The binder covers a mixed surface on a lipid/polyisoprenoid-binding YceI-like domain-containing protein from Bacteroidota: two strands and the loop joining them, a short helix rich in charged residues, and neighboring loops that carry hydrophobic side chains. All structures and binding effects here come from computation, and only experiments could confirm them.

Target sequence: MGYKKNHMKVRQPLAASLVIISLALAGNWNVDAVNAKINFSVKGPFGTVHGNFSGLKATIRFSENDLPGSSVSASIEAKTVSTGIGLRNRDLRKKEIWLNTDKYPLITFHSRKIEKAGTGYKALGDLTLKGTTRPVEISFTFNAKGDAGLFKGQFNIKRADYNVGNEGGSVGSIITIMLEVPVKK

Starting binder, a 69-residue minibinder: MTYEEFLELLKVQFDLNGKSIDDLTDKELRKIYRPMKDATPEEFNETIRELFKNGDYIFMISDDDDDDD

Predicted structure:
Amino acid sequence: MGYKKNHMKVRQPLAASLVIISLALAGNWNVDAVNAKINFSVKGPFGTVHGNFSGLKATIRFSENDLPGSSVSASIEAKTVSTGIGLRNRDLRKKEIWLNTDKYPLITFHSRKIEKAGTGYKALGDLTLKGTTRPVEISFTFNAKGDAGLFKGQFNIKRADYNVGNEGGSVGSIITIMLEVPVKK
Amino acid sequence: MTYEEFLELLKVQFDLNGKSIDDLTDKELRKIYRPMKDATPEEFNETIRELFKNGDYIFMISDDDDDDD
Repeated sequence: MGYKKNHMKVRQPLAASLVIISLALAGNWNVDAVNAKINFSVKGPFGTVHGNFSGLKATIRFSENDLPGSSVSASIEAKTVSTGIGLRNRDLRKKEIWLNTDKYPLITFHSRKIEKAGTGYKALGDLTLKGTTRPVEISFTFNAKGDAGLFKGQFNIKRADYNVGNEGGSVGSIITIMLEVPVKK
Repeated sequence: MTYEEFLELLKVQFDLNGKSIDDLTDKELRKIYRPMKDATPEEFNETIRELFKNGDYIFMISDDDDDDD
């Protein structure tokens, strides 16, 4: 009868313990809506037009070590659209061809999956704009410093997919959205 | 085309579409003028008519300051 030799003591490595502790601390981030930037750009007939929205309301659960448990739900009021030009802002809000914000007051995004993508992340989810819901992928990075963090995201949409403006006009078909969302634990 | 001629032509197009150029500042008007300054009146009028026809006229004012680098 052979005696089993002494097995090396198996200890969970310190790095693995820190990873487990980090997963247990996965949690909600509080959005700093005042400092959030929800910017967009589109080609106009005489150059690029920039605008923004404000009043972000979001529920963000994000842990770099627990992506399946992570999610984003966000909304903004479409009437907050600003391009720095009053005539344009009024038409964007009022006209059926544009945002018609009395009929479609909210722009929303709800993630279905957050996954690692290259050196950053990707949020797959549904964007509702002007009453039309389409799947989108938001590429983003997250940089934490102590109890603070910054989400930076970008994605493109086709205006025509949401019935925003006429097709074939002088306004570009692609809207680029750029997001900067400061958060705190 | 001179800036004065541009203003006269633009005012006509705005009036025909139930709009007023008084809703625009001088700075905004010059942003529309700058890319069109070498257009003929006919080229200008056709461009502006197409923008109104397509509903795109609110995007004739851009934020591009001509410098990409």

Each trial mutates the baseline, the best design up to that point.

## Trial 1: M60Y

The binder's M60, in a loop, packs against the target's F46. What happens when it becomes tyrosine?

M60Y is expected to reduce affinity sharply, and no reliable bound structure emerges. A rigid ring may fit poorly where flexible methionine can adapt to F46. The starting design remains the baseline.

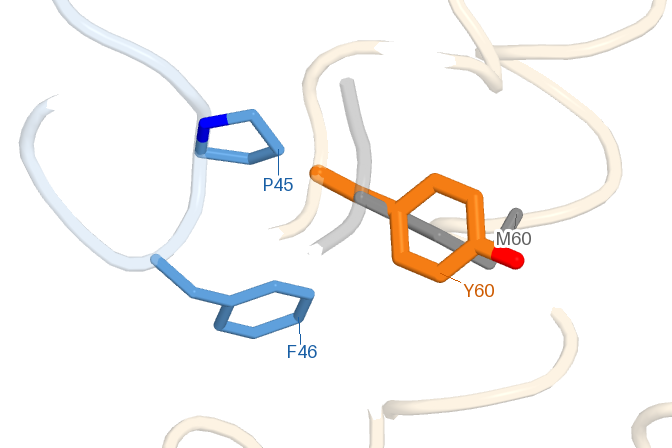
M60Y near the target's P45 and F46, with the old side chain in gray, the new one in orange and target residues in blue. These views use one predicted model apiece and draw its polar contacts as dashes; the text goes by what most predictions agree on, which may be fewer bonds.

## Trial 2: E28V and F59Y

In the binder, E28 of helix 2 rests on the target's I85, while loop residue F59 sits among the target's V42, V49, R88, L92, W98 and V171. How do E28V and F59Y fare together?

The pair is predicted to be very damaging and is dropped. The binder's placement becomes uncertain. Burying a hydroxyl in a largely nonpolar pocket could be costly, but E28V may also contribute.

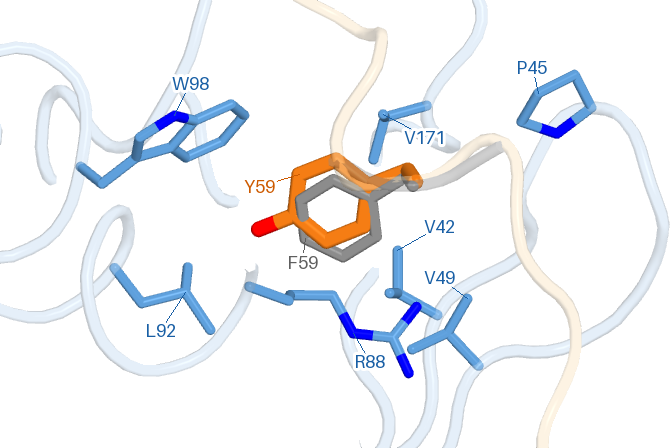
F59Y among the target's V42, V49, R88, L92, W98 and V171.

## Trial 3: K19E

The binder's loop residue K19 lies close to the target's K95, another positive charge. What does reversing its charge with K19E do?

The mutant is predicted to bind more tightly and becomes the baseline. E19 forms salt bridges with the target's R90 and K95, although it also lies near the target's negative D91. Nearby, the binder's D23 gains a salt bridge with R90, and its L24 packs on the target's L87. Exchanging repulsion for attraction probably draws this loop against the target's helix.

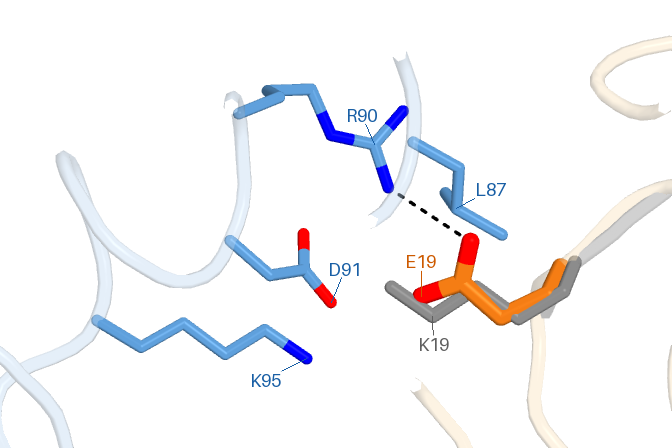
K19E beside the target's L87, R90, D91 and K95.

## Trial 4: F14I

F14, in the binder's helix 1, only grazes the target's L87. How does F14I affect binding?

It gives a far poorer predicted binder and is discarded. I14 makes no lasting target contact, and the binder loses both E19's bridge to the target's K95 and F59's packing on the target's R88. The ring may support the binder's own structure, which would explain so large an effect from so light a contact.

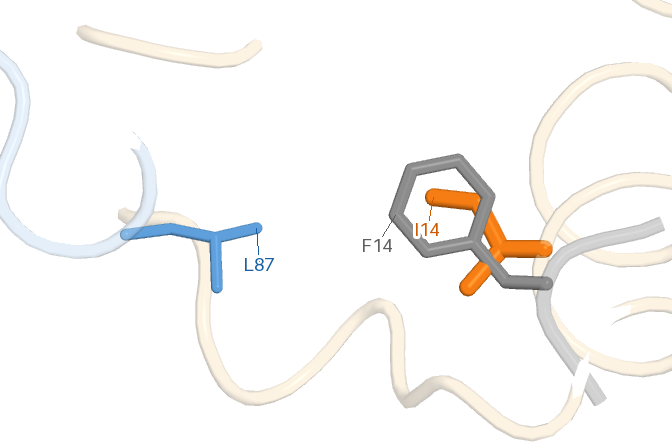
F14I next to the target's L87.

## Trial 5: Y57K

The binder's Y57, in a loop, hydrogen-bonds to the target's D91. What follows from Y57K, which puts a positive charge there?

The mutation is computed to be highly unfavorable, so Y57 stays. No dependable pose is found. Lysine could in principle pair with D91, but it gives up the ring and may be repelled by the target's nearby R90 and K95.

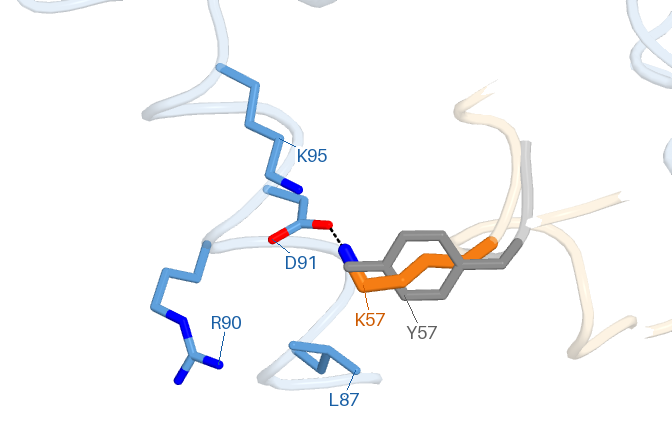
Y57K near the target's L87, R90, D91 and K95.

## Trial 6: P35L and M60W

The binder's P35, in helix 2, and its M60 both lie against the target's F46. What is the effect of combining P35L with M60W?

This design is predicted to bind more weakly and is set aside. Both new residues still touch F46, but the binder's M36 no longer does. The added bulk may crowd it out, though neither mutation can be blamed alone.

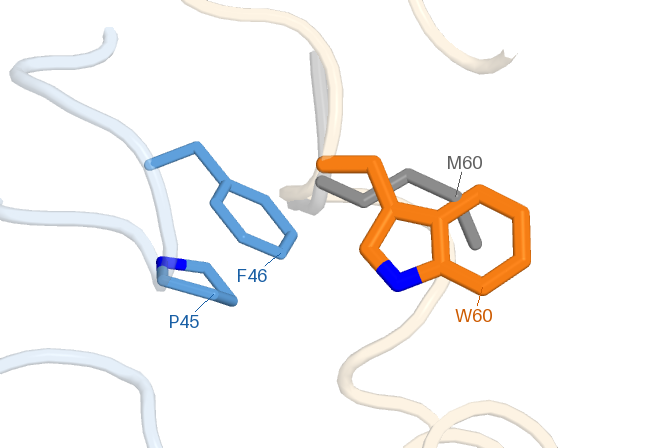
M60W beside the target's P45 and F46.

## Trial 7: D56L

The binder's loop residue D56 hydrogen-bonds to the backbone of the target's S170 and packs on the flanking G169 and V171. How does the nonpolar replacement D56L perform?

A large loss of affinity is expected, and D56 is retained. L56 packs on the target's W98 and V171, but its side chain cannot hydrogen-bond. The binder's N54 also leaves G169, and its F59 leaves the target's L92. The polar bond likely positions this loop in a way that extra hydrophobic contact cannot.

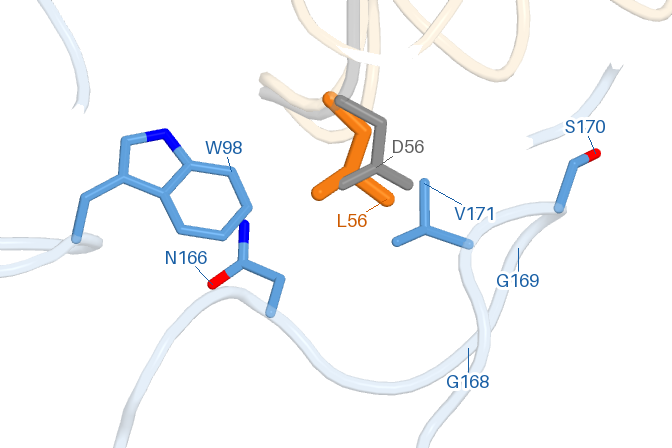
D56L with the target's W98, N166, G169, S170 and V171.

## Trial 8: E28Y

The binder's E28 packs on the target's I85. What does an aromatic ring bring in E28Y?

The result is a poorer predicted binder, and the baseline stands. Y28 still packs on I85, but the binder's D23 loses the target's R90 and its D56 loses the target's G169. The larger side chain may shift how the binder sits.

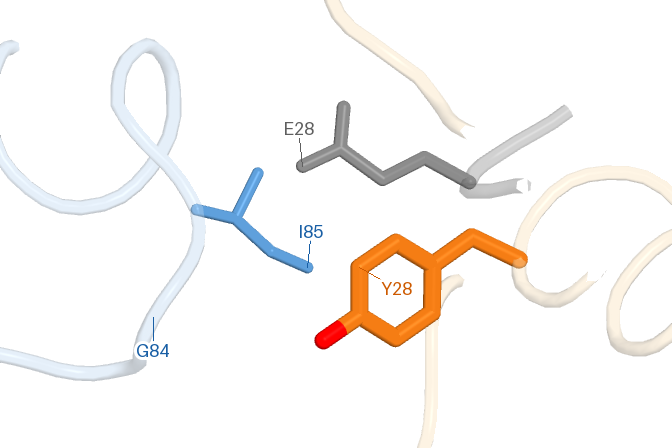
E28Y beside the target's G84 and I85.

## Trial 9: T47V

T47, in the binder's helix 3, makes only glancing contact with the target's F46. What comes of T47V, which trades a hydroxyl for a methyl group?

T47V is predicted to be tolerated, with no clear gain, and is not adopted. Valine brushes F46 just as lightly, suggesting that similarly shaped side chains are interchangeable here.

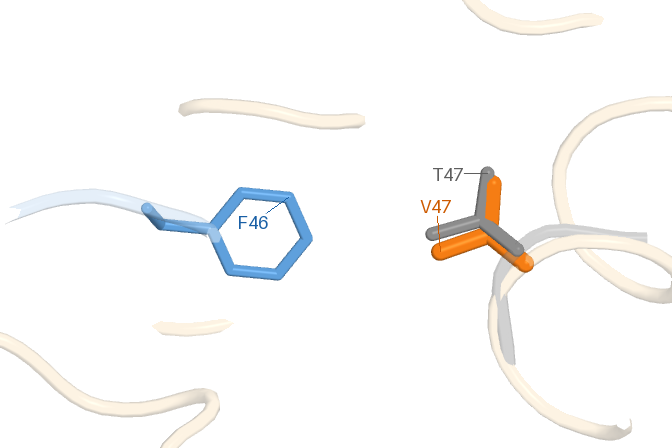
T47V near the target's F46.

## Trial 10: E19D

The binder's E19 bridges to the target's R90 and K95 and lies near its D91. How does the shorter acid in E19D compare?

Predicted affinity is essentially unchanged, so E19 stays. D19 keeps the R90 bridge and remains near D91, but no longer pairs with K95, and the binder's N54 loses contact with the target's G169. Negative charge here seems to matter more than reaching K95.

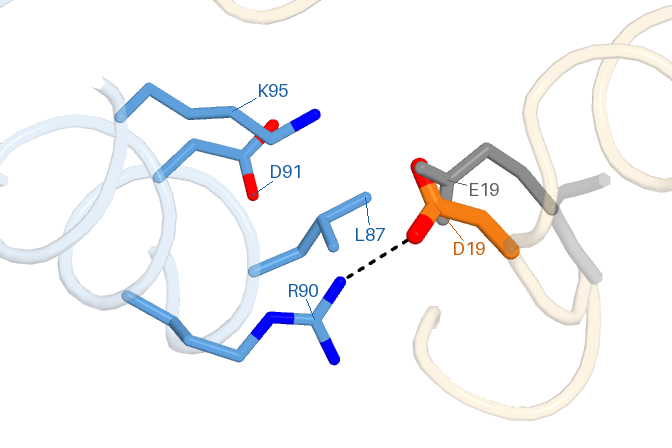
E19D beside the target's L87, R90, D91 and K95.

## Trial 11: F59L

The binder's F59 occupies the pocket lined by the target's V42, V49, R88, L92, W98 and V171. What happens with F59L, still hydrophobic but not aromatic?

The mutant is predicted to bind much more weakly and is rejected. L59 reaches only V49, W98 and V171. The binder's N54 and D56 also part from the target's G169, and its D23 from the target's R90. Leucine probably underfills the pocket, loosening the wider interface.

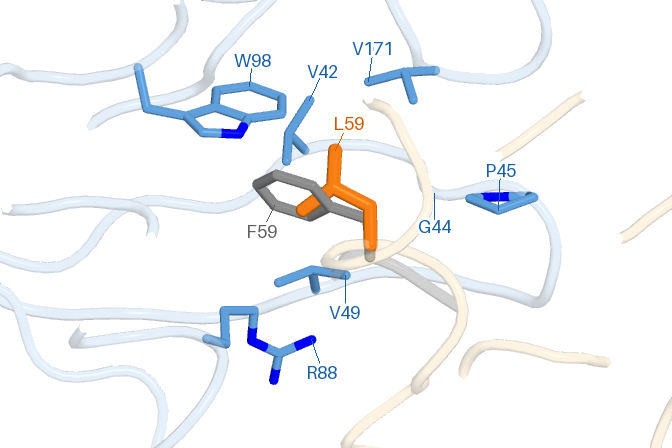
F59L among the target's V42, V49, R88, W98 and V171.

## Trial 12: E28D

The binder's E28 leans on the target's I85. What does shortening it with E28D do?

The mutation is computed to be roughly neutral and is not carried forward. D28 scarcely reaches I85. The binder's Y57 takes up packing on the target's L87 as its L24 lets go, and the binder's E19 and D23 lose their bridges to the target's K95 and R90, respectively. These contacts appear able to rearrange at little net cost.

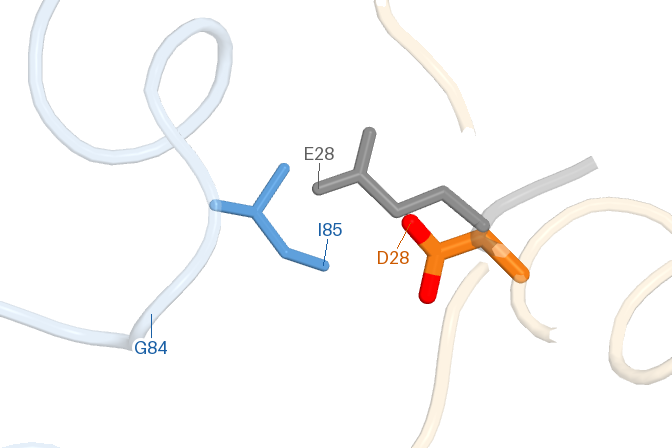
E28D beside the target's G84 and I85.

## Trial 13: L24F and F59V

The binder's loop residue L24 packs on the target's L87, and its F59 sits in the pocket by the target's W98. How does L24F fare alongside F59V?

Together they are expected to reduce affinity greatly, and neither is kept. The model cannot place the binder with confidence. Valine would leave even more of the pocket empty than leucine, a plausible cause, but the effect of L24F is unresolved.

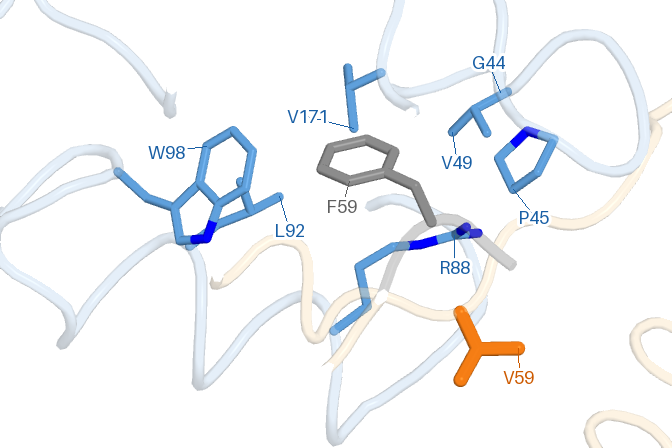
F59V among the target's V49, R88, L92, W98 and V171.

## Trial 14: F59I and I61A

Along the loop from the pocket residue F59, the binder's I61 packs on the target's I85 and makes a backbone hydrogen bond to the target's R88. What results from F59I with I61A?

The combination is predicted to be severely damaging, leaving the baseline in place. No trustworthy complex is obtained. Both mutations remove nonpolar bulk from the same loop, and either or both could be responsible.

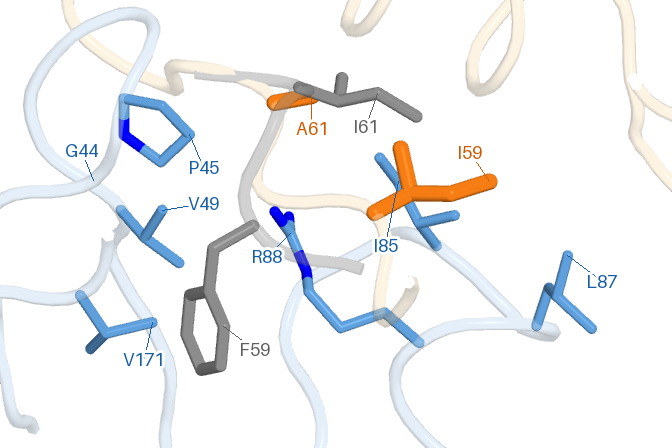
F59I and I61A near the target's P45, V49, I85, R88 and V171.

## Trial 15: I32K

I32, in the binder's helix 2, has no persistent contact with the target. What is the consequence of I32K?

It is computed to be strongly unfavorable and is not taken up. The binding pose becomes unreliable, which target contacts do not explain. A charge here may disturb the binder's own hydrophobic packing.

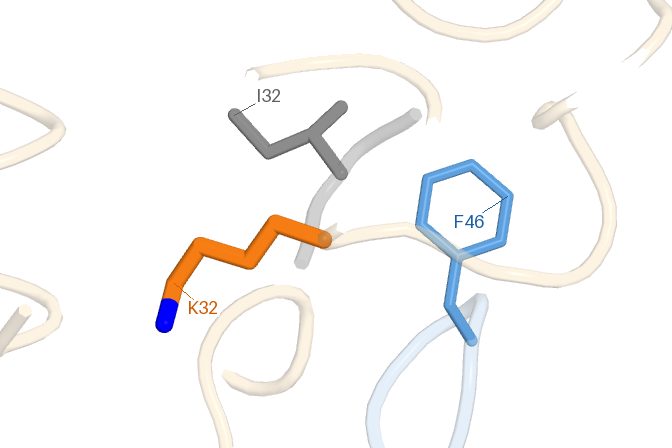
I32K laid onto the baseline's pose, near the target's F46.

## Trial 16: F14W and E19L

The binder's F14 lightly touches the target's L87, and its E19 pairs with the target's R90 and K95. How do F14W and E19L act together?

Much weaker binding is predicted, and both are dropped. W14 packs on L87, while L19 has no stable target contact. Losing the negative charge is a likely cost, though tryptophan may also fit the binder poorly.

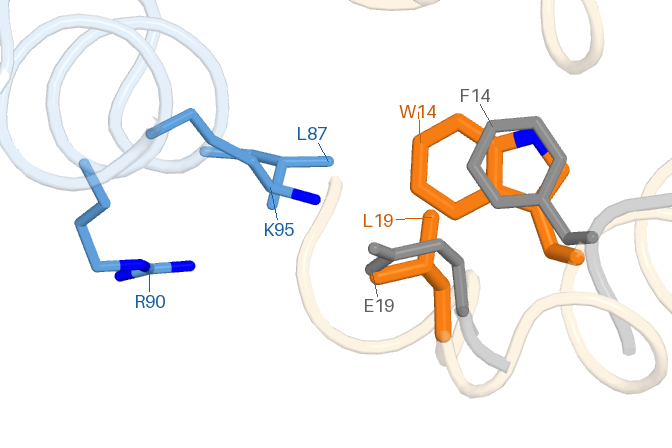
E19L and F14W near the target's L87, R90 and K95.

## Trial 17: P35V and I48M

The binder's P35 packs on the target's F46, while its I48, in helix 3, makes no consistent target contact. What do P35V and I48M do in combination?

The pair is expected to enhance affinity and becomes the baseline. V35 packs on F46, M48 still has no lasting target contact, and the binder's D56 stops packing on the target's G169. These contacts do not explain the gain. Removing a helical proline or repacking the binder's interior might help, but the two mutations cannot be separated.

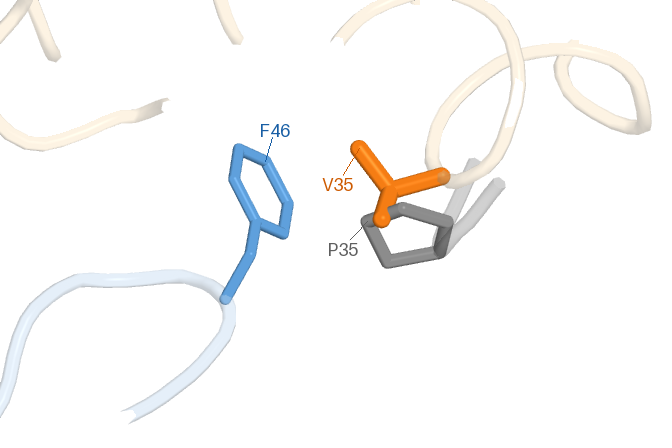
P35V beside the target's F46.

## What the target wants

The best design carries K19E, P35V and I48M and is a far better predicted binder than the starting design.

Final sequence: MTYEEFLELLKVQFDLNGESIDDLTDKELRKIYRVMKDATPEEFNETMRELFKNGDYIFMISDDDDDDD

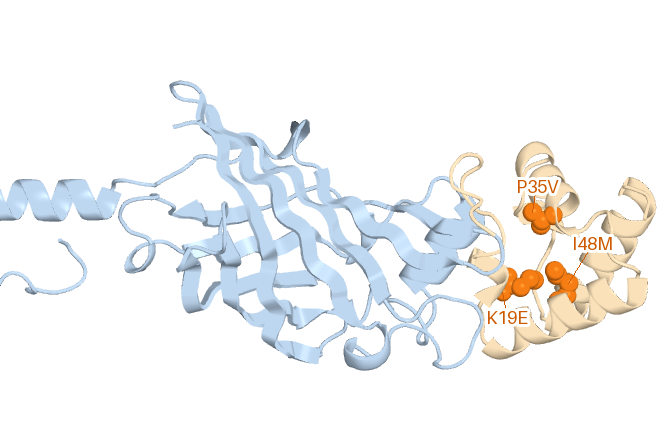
The final complex, with the target in pale blue, the binder in pale orange and side chains that differ from the start as orange spheres.

The predictions favor an interface built on the binder's loop from D56 to D63. Phenylalanine at 59 fills the pocket around the target's V42, V49, L92, W98 and V171, with the binder's I58 and I61 packing alongside. Aspartate at 56 bonds to the target's S170, and tyrosine at 57 to its D91. The binder's S62 and D63 hydrogen-bond along the target's F46 to H50 stretch, and farther along the tail its D68 pairs with the target's K43, though none of these was varied.

Around the target's F46, the predictions favor moderately sized nonpolar side chains, as in the binder's V35, M36 and M60. Facing the target's R90 and K95, they favor an acid of either length at binder position 19. Either acid also serves at position 28, by the target's I85.

The changes to avoid, on these predictions, are replacing the binder's F59, putting a large ring at 60 or 28, leucine at 56, and lysine at 57 or 19. The binder's F14 and I32 are also best preserved, although they have little or no contact with the target.